Replacing nanobody residues against an acyl carrier protein

The surface covered by the binder, on an acyl carrier protein from Bacteroidia, is a patch of short helical segments and loops where acidic side chains lie among aromatic ones. The binder is a nanobody, numbered sequentially along its chain rather than by an antibody scheme. All structures and effects on binding here are a prediction model's estimates, plausible but never measured.

Target: MKYIENKFSRIFRYMGIFDHEIYSKASFKKDYEFNDFQFACLVFYIEKYFNVNISPEDYIHLDTVENTIEFVHCKLK

Starting nanobody: EVQLVESGGGVVQPGGSLRLSCVASRITSGKKPRAWYRQTPGNQRDWLATIFREDELRYADSVKGRFTVSRDNAKNTVYLQMNSLRPEDTALYYCRDSRSSYWGQGTLVTVSS

In silico complex, binder last:
């Protein structure tokens, strides 16, 4: 049904965040306590599963679940 | 990584109540989502409820209205208040913090006449 959201569900599960522990406004740093390594893993999984390249200048857009999904959605257009 | 311990399970009659506790091994920020699951033999764990930061709550349809989650950050504890219990609520009950790679031993709830 929703291609992007299904792939994010799989990425989050790899990172130890189960489906029912996800909410759209959640902050990776504040709510899931991501450190720099975990953020780098998130970027790696996004680049791999969506076949995109994310420049460091864009990392500020990857602060919450909803902002990250929207960023990828726009990138794939 | 913080370990979580479930407790408060027991045997109750249908229509009865129990309060489960999920206690963290040390003081945490209390901001990570904490969720309750349950499992019967031969089945996957079923999600029941999640408490998010600022005490936002979500419940599975099967328990909405009967189960309530609350948090006491001073005690690093999340509670599951279970009311109007039914035989189908019989299960091992688990809690986890988001990103944990750990499942505790769980606490057994048996609802039987």
């Amino acid at each position: 049904m929703k291609y992007i959201e299904n792939k994010f569900s799989r990425i989050f599960r790899y990172m130890g965040i189960f489906d029912h522990e996800i909410y759209s406004k959640a902050s990776f740093k504040k709510d899931y306590e991501f450190n720099d390594f975990q953020f780098a893993c998130l970027v790696f999984y996004i680049e791999k599963y969506f076949n995109v390249n994310i420049s460091p200048e864009d990392y500020i857009h990857l602060d919450t679940v909803e902002n990250t999904i929207e960023f990828v959605h726009c990138k794939l257009k | 990584e913080v370990q979580l311990v479930e407790s408060g399970g027991g045997v109750v009659q249908p229509g009865g109540s129990l309060r489960l506790s999920c206690v963290a091994s040390r003081i945490t920020s209390g901001k990570k989502p904490r969720a309750w699951y349950r499992q019967t033999p031969g089945n996957q764990r079923d999600w029941l409820a999640t408490i998010f930061r600022e005490d936002e709550l979500r419940y599975a349809d099967s328990v909405k209205g009967r189960f309530t989650v609350s948090r006491d950050n001073a005690k690093n504890t999340v509670y599951l208040q279970m009311n109007s219990l039914r035989p189908e609520d019989t299960a091992l009950y688990y809690c986890r913090d988001s990103r944990s790679s750990y499942w505790g031993q769980g606490t057994l709830v048996t609802v039987s006449s």

At the start, the nanobody's CDR1 lay against target Tyr32 and Glu33, CDR2 spanned target His20 to Tyr23 and reached Asp31, and CDR3 ran past target Gly16, Glu21 and Tyr32. Each mutant was made from, and compared with, the running best.

1. R99G, in CDR3, was predicted to improve binding. Arg99 had packed against target Ile17, Tyr32 and Phe34 and made hydrogen bonds to Gln38 and the nearby backbone. Glycine retained only the main-chain bond to target Gly16, while binder Ala35 gained contact with target Glu21. Shedding a bulky side chain may have let the loop settle more comfortably. This mutant became the running best.

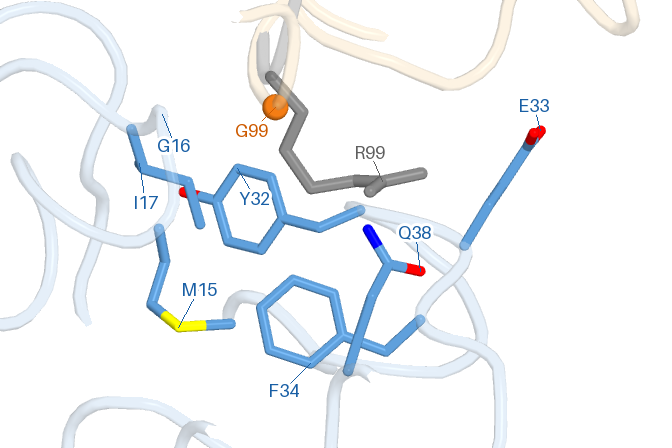
R99G, with the old side chain in gray, the new in orange, and target residues including Gly16, Tyr32 and Gln38 in blue. These views use one predicted model apiece and draw its polar contacts as dashes; the description keeps to bonds found in a majority of the models.

2. S98G left predicted binding about the same and was not kept. Ser98, in CDR3, had hydrogen-bonded to target Glu21 and rested against Glu21 and Tyr32, whereas glycine only grazed them. Binder Phe52 and Arg96 gained packing, perhaps compensating.

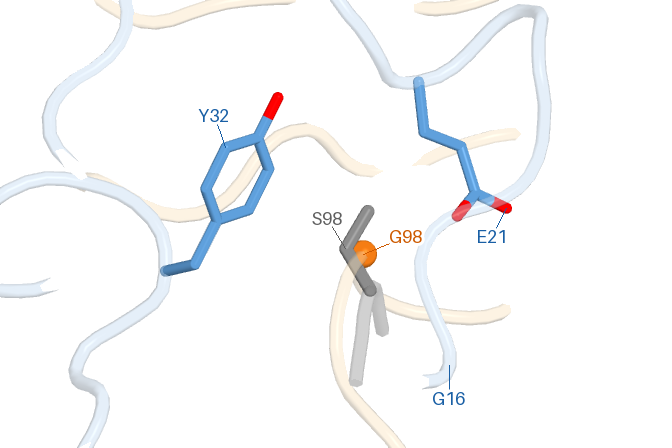
S98G with target Gly16, Glu21 and Tyr32.

3. S29T, in CDR1, was predicted to be neutral. Threonine made the same hydrogen bond to target Glu33 as serine, and its extra methyl group added no contact. Serine stayed.

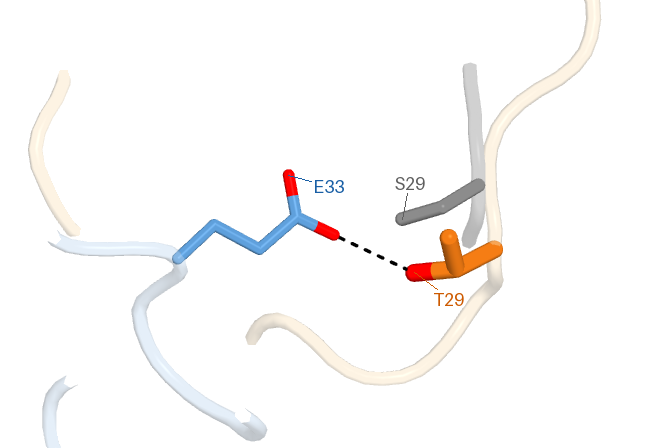
S29T beside target Glu33.

4. With R53H in CDR2, predicted binding was much weaker. Arginine's salt bridge to target Asp31 gave way to a hydrogen bond. Histidine is shorter and mostly uncharged, so it was probably a poorer partner for the carboxylate.

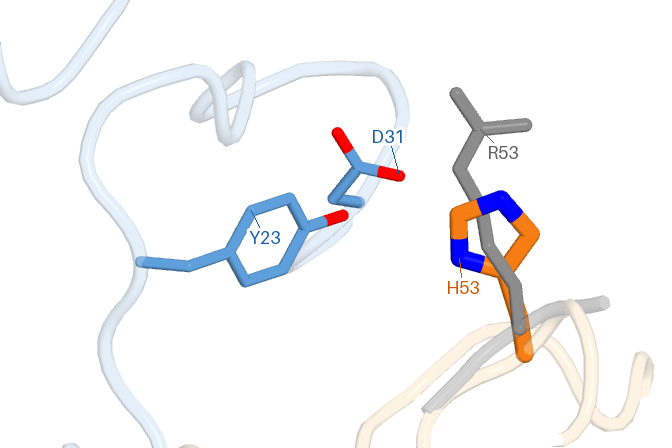
R53H with target Tyr23 and Asp31.

5. K32R, F52H and R96Q together were predicted to impair binding severely. Binder Lys32 had lain against target Tyr32 and Glu33, and Phe52 against Glu21 and Tyr23, while Arg96 had formed a salt bridge with target Glu21. The mutant could not be placed reliably. Losing that charge pair is a plausible cause, but no replacement was tested alone.

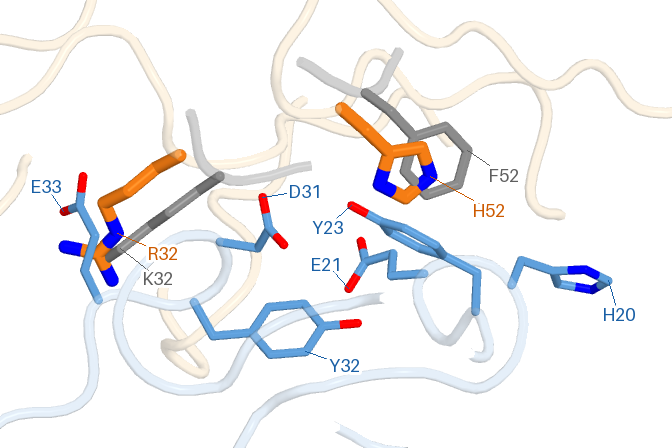
F52H and K32R near target Glu21, Tyr23, Tyr32 and Glu33.

6. S98L was predicted to be strongly deleterious, and the model found no convincing binding arrangement. Serine had sat against target Glu21 and Tyr32. Since glycine was tolerated there, too much bulk seems a likelier explanation than the missing hydroxyl.

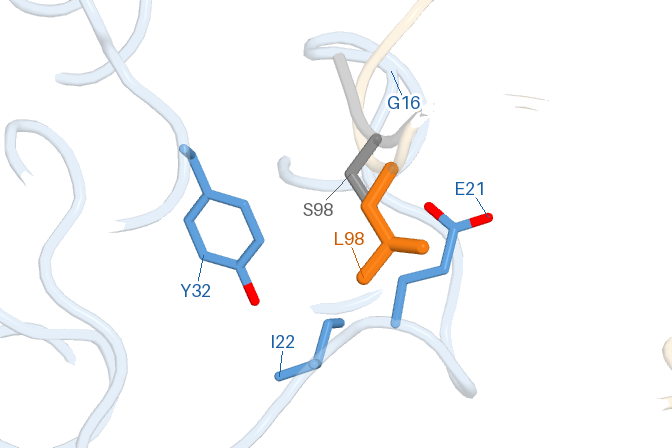
S98L laid onto the earlier design's pose, with target Glu21 and Tyr32.

7. Combining A35G, T50I and G99S made predicted binding much weaker, with no dependable pose. Glycine removed the methyl that touched target Glu21, isoleucine lacked the hydroxyl that bonded to the target His20 backbone, and serine restored a side chain beside target Gly16. Any of these could have contributed.

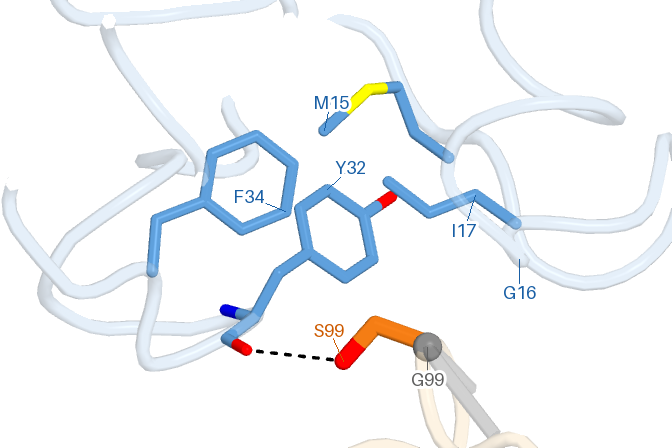
G99S near target Gly16, Ile17, Tyr32 and Phe34.

8. P33V, in CDR1, was predicted to be beneficial. Valine preserved proline's packing on target Glu21 and Tyr32 and added both packing and a main-chain hydrogen bond with Asp31. Unlike proline, valine has a backbone NH to donate, which may explain the gain. Binder Arg53 also reached target Lys30, and the Gly99 backbone bonded to target Gln38. This became the running best.

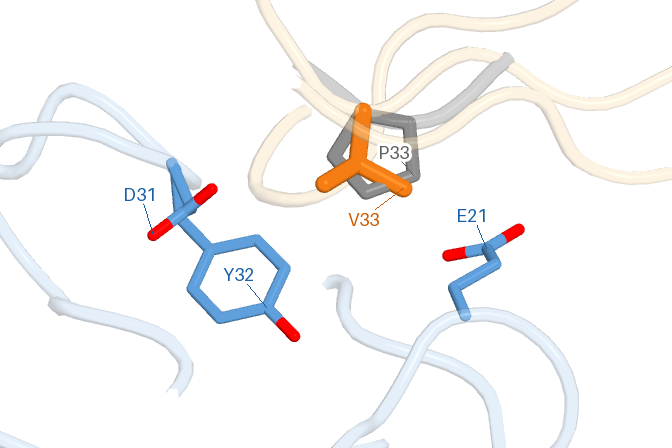
P33V with target Glu21, Asp31 and Tyr32.

9. T28L, K32L and V33K, all in CDR1, were together predicted to impair binding greatly. Neither leucine held a steady contact. Binder Lys33 formed a salt bridge with target Glu33 but lost valine's main-chain bond to Asp31. Binder Arg53 switched its salt bridge from target Asp31 to Glu33, and binder Glu54 came close to the like-charged Asp31. New charge pairs apparently could not make up for a disturbed fit.

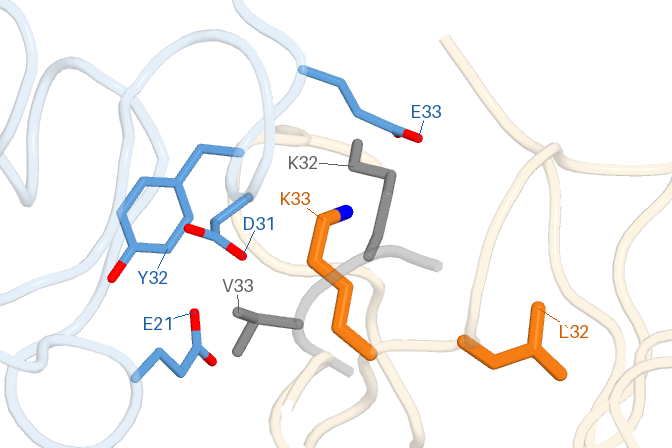
V33K and K32L with target Glu21, Asp31, Tyr32 and Glu33.

10. S98A made no real difference to predicted binding and was set aside. Alanine still packed against target Glu21 and Tyr32 without serine's hydrogen bond, again suggesting that the hydroxyl was dispensable.

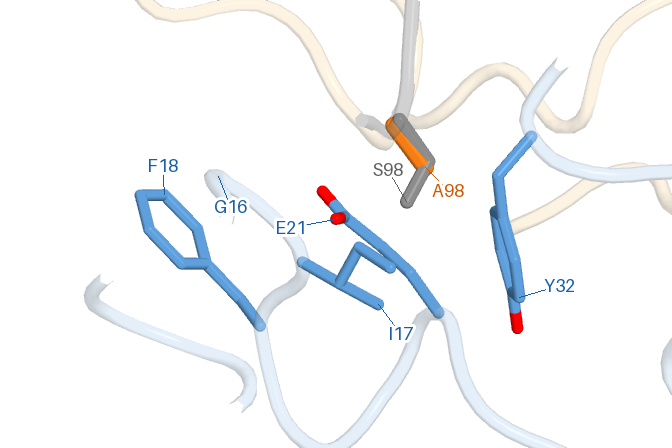
S98A with target Gly16, Glu21 and Tyr32.

11. The CDR3 replacement S101T was predicted to be neutral and was not retained. Serine had no stable contact, and threonine merely brushed target Tyr14 and Gly16. Elsewhere, binder Ser29 lost its bond to target Glu33 at no evident cost.

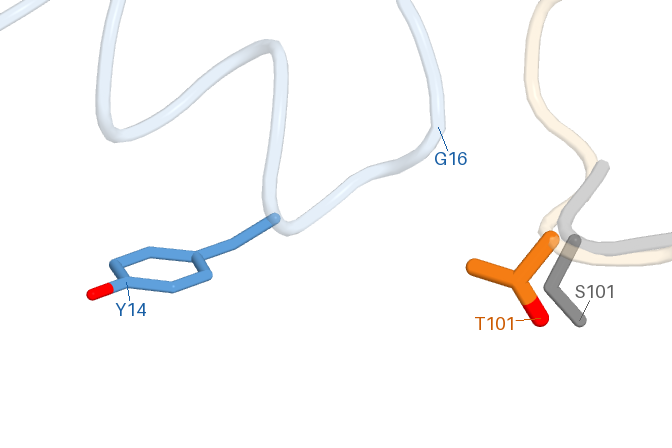
S101T near target Tyr14 and Gly16.

12. Predicted binding was weaker with R53A. Alanine gave up the salt bridge to target Asp31 and the packing on Lys30, and binder Ser29, Arg58 and Gly99 lost hydrogen bonds too. As with histidine, the result suggests that a long, positive side chain suits this spot, though the contacts do not explain why histidine cost more.

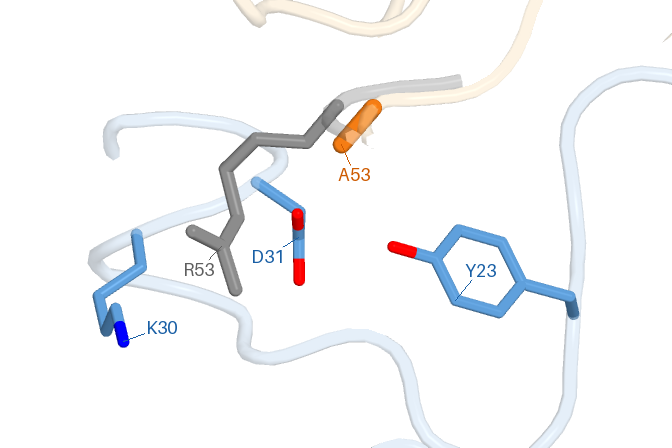
R53A with target Tyr23, Lys30 and Asp31.

13. S98T was predicted to be deleterious. Threonine kept the hydrogen bond to target Glu21 and added packing on Ile17, but binder Val33 lost contact with Glu21. Even an extra methyl may crowd this site, in keeping with the larger penalty for leucine.

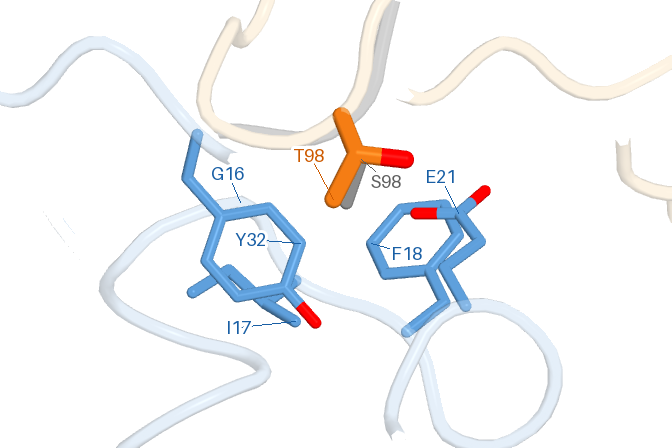
S98T with target Ile17, Glu21 and Tyr32.

14. With K32R, E54G and S98A together, predicted binding was stronger. Where lysine had only packed, binder Arg32 formed a salt bridge with target Glu33 and a hydrogen bond to the Tyr32 backbone. Position 54 had no steady contact before or after, but glycine removed a negative charge near an acidic surface. S98A alone had been neutral, so the other replacements are the likelier contributors, though neither was isolated. All three entered the running best.

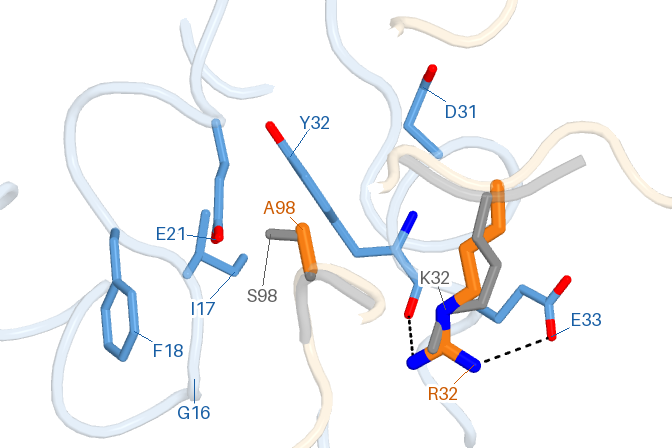
S98A and K32R with target Glu21, Tyr32 and Glu33.

15. S29L left predicted binding essentially unchanged, so serine remained. Leucine lost the hydrogen bond to target Glu33 and found no lasting contact in its place, implying that this bond contributed little.

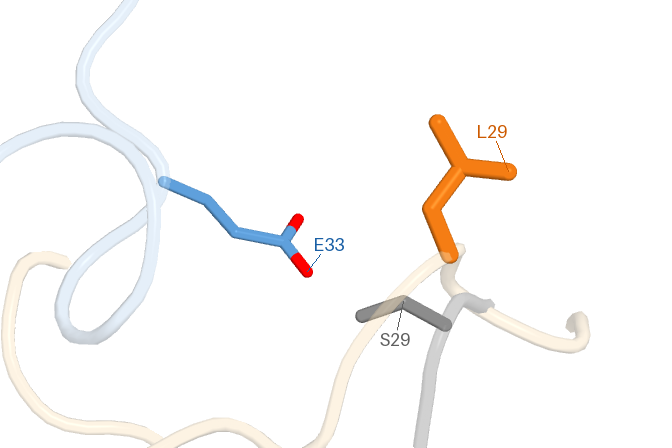
S29L beside target Glu33.

16. R58L, R96M and G99N were jointly predicted to be highly deleterious, leaving the pose uncertain. Binder Arg58 had bonded to the backbone of target His20 and Ile22, and Arg96 had paired with target Glu21; leucine and methionine side chains can do neither. Asparagine also added bulk beside target Gly16. Their separate effects are unknown.

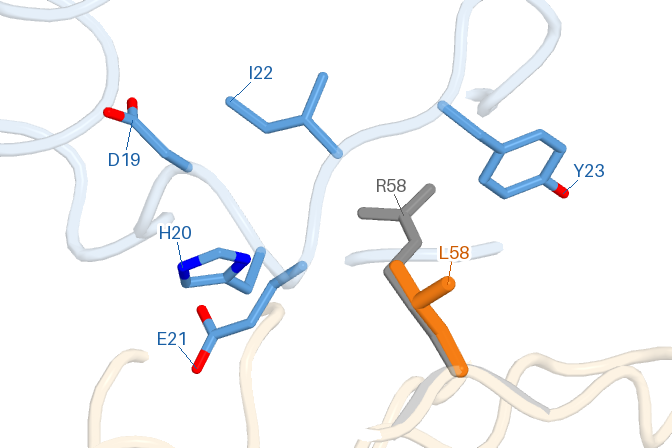
R58L laid onto the earlier design's pose, with target His20 and Ile22.

17. V33M was predicted to impair binding sharply. Methionine still touched target Glu21 but lost the packing on Asp31 and Tyr32 and the main-chain bond to Asp31. Binder Arg32, Arg58 and Gly99 also lost hydrogen bonds. A long side chain probably displaced the loop, as lysine may have done earlier.

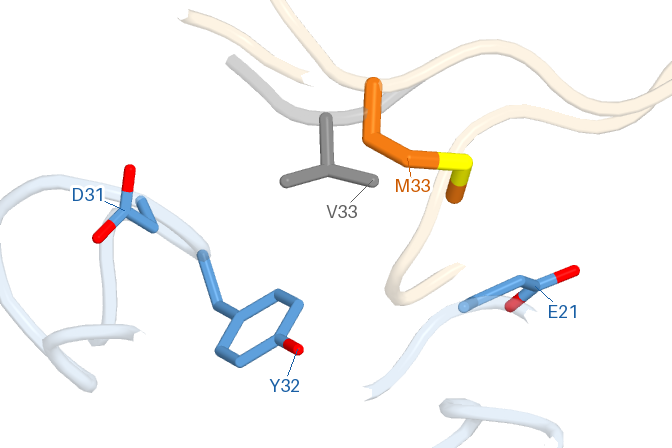
V33M with target Glu21, Asp31 and Tyr32.

18. A98K made predicted binding far weaker, and no trustworthy pose emerged. Alanine had fitted against target Glu21 and Tyr32. Although lysine could in principle pair with the glutamate, it was probably, like leucine, too large for the space.

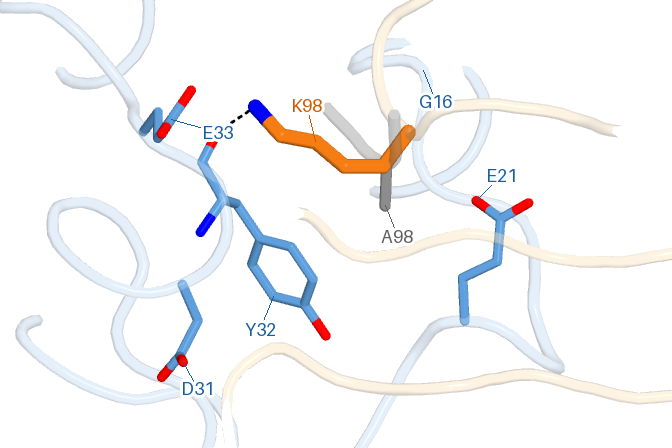
A98K near target Glu21, Asp31, Tyr32 and Glu33.

19. A35V, in CDR1, was predicted to impair binding. Valine touched target Glu21 as alanine had, but binder Tyr37 lost its packing on target Phe18. The branched side chain may have nudged the surfaces apart.

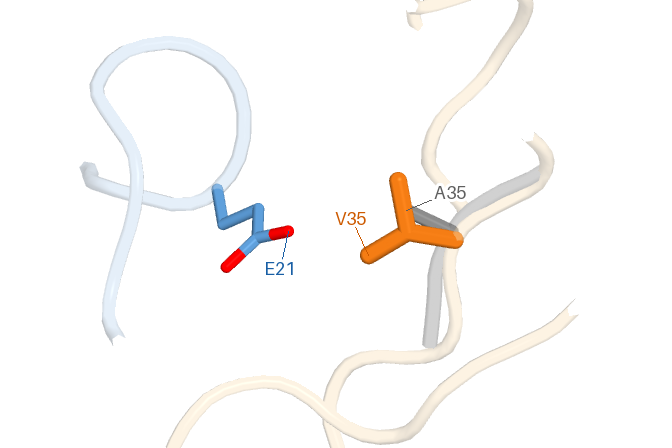
A35V beside target Glu21.

The best design overall was mutant 14, carrying K32R, P33V, E54G, S98A and R99G. Its predicted binding was much stronger than that of the starting nanobody, and its interface was modelled with confidence.

Final nanobody: EVQLVESGGGVVQPGGSLRLSCVASRITSGKRVRAWYRQTPGNQRDWLATIFRGDELRYADSVKGRFTVSRDNAKNTVYLQMNSLRPEDTALYYCRDAGSSYWGQGTLVTVSS

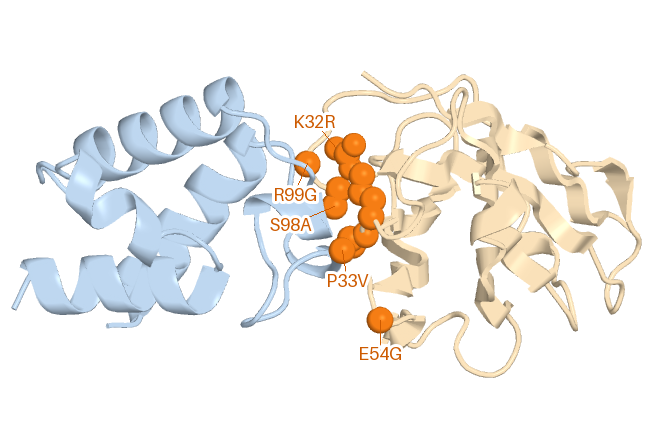
The final complex, with the target in pale blue, the binder in pale orange and the side chains that differ from the start as orange spheres.

Against this target, the predictions favor positive side chains facing the acidic residues. Arginine at binder position 53, paired with target Asp31, has the most direct support. Arginines at 32 and 96 pair with target Glu33 and Glu21, and Arg58 binds the target backbone, though these were changed only in combinations. Binder Tyr37, Trp47, Phe52 and Trp103 supply aromatic packing around target Phe18, His20 and Tyr23, while Tyr37 and Thr50 add hydrogen bonds.

Around target Gly16, Glu21 and Tyr32, the predictions favor small residues: glycine at binder position 99, alanine at 35, and alanine, serine or glycine at 98. Position 33 suits a compact valine whose backbone can bond to target Asp31. Positions 29 and 101 tolerated the replacements tried. The changes to avoid are removing Arg53, putting a long side chain at 33, and adding bulk at 35 or 98, even when it offers a complementary charge.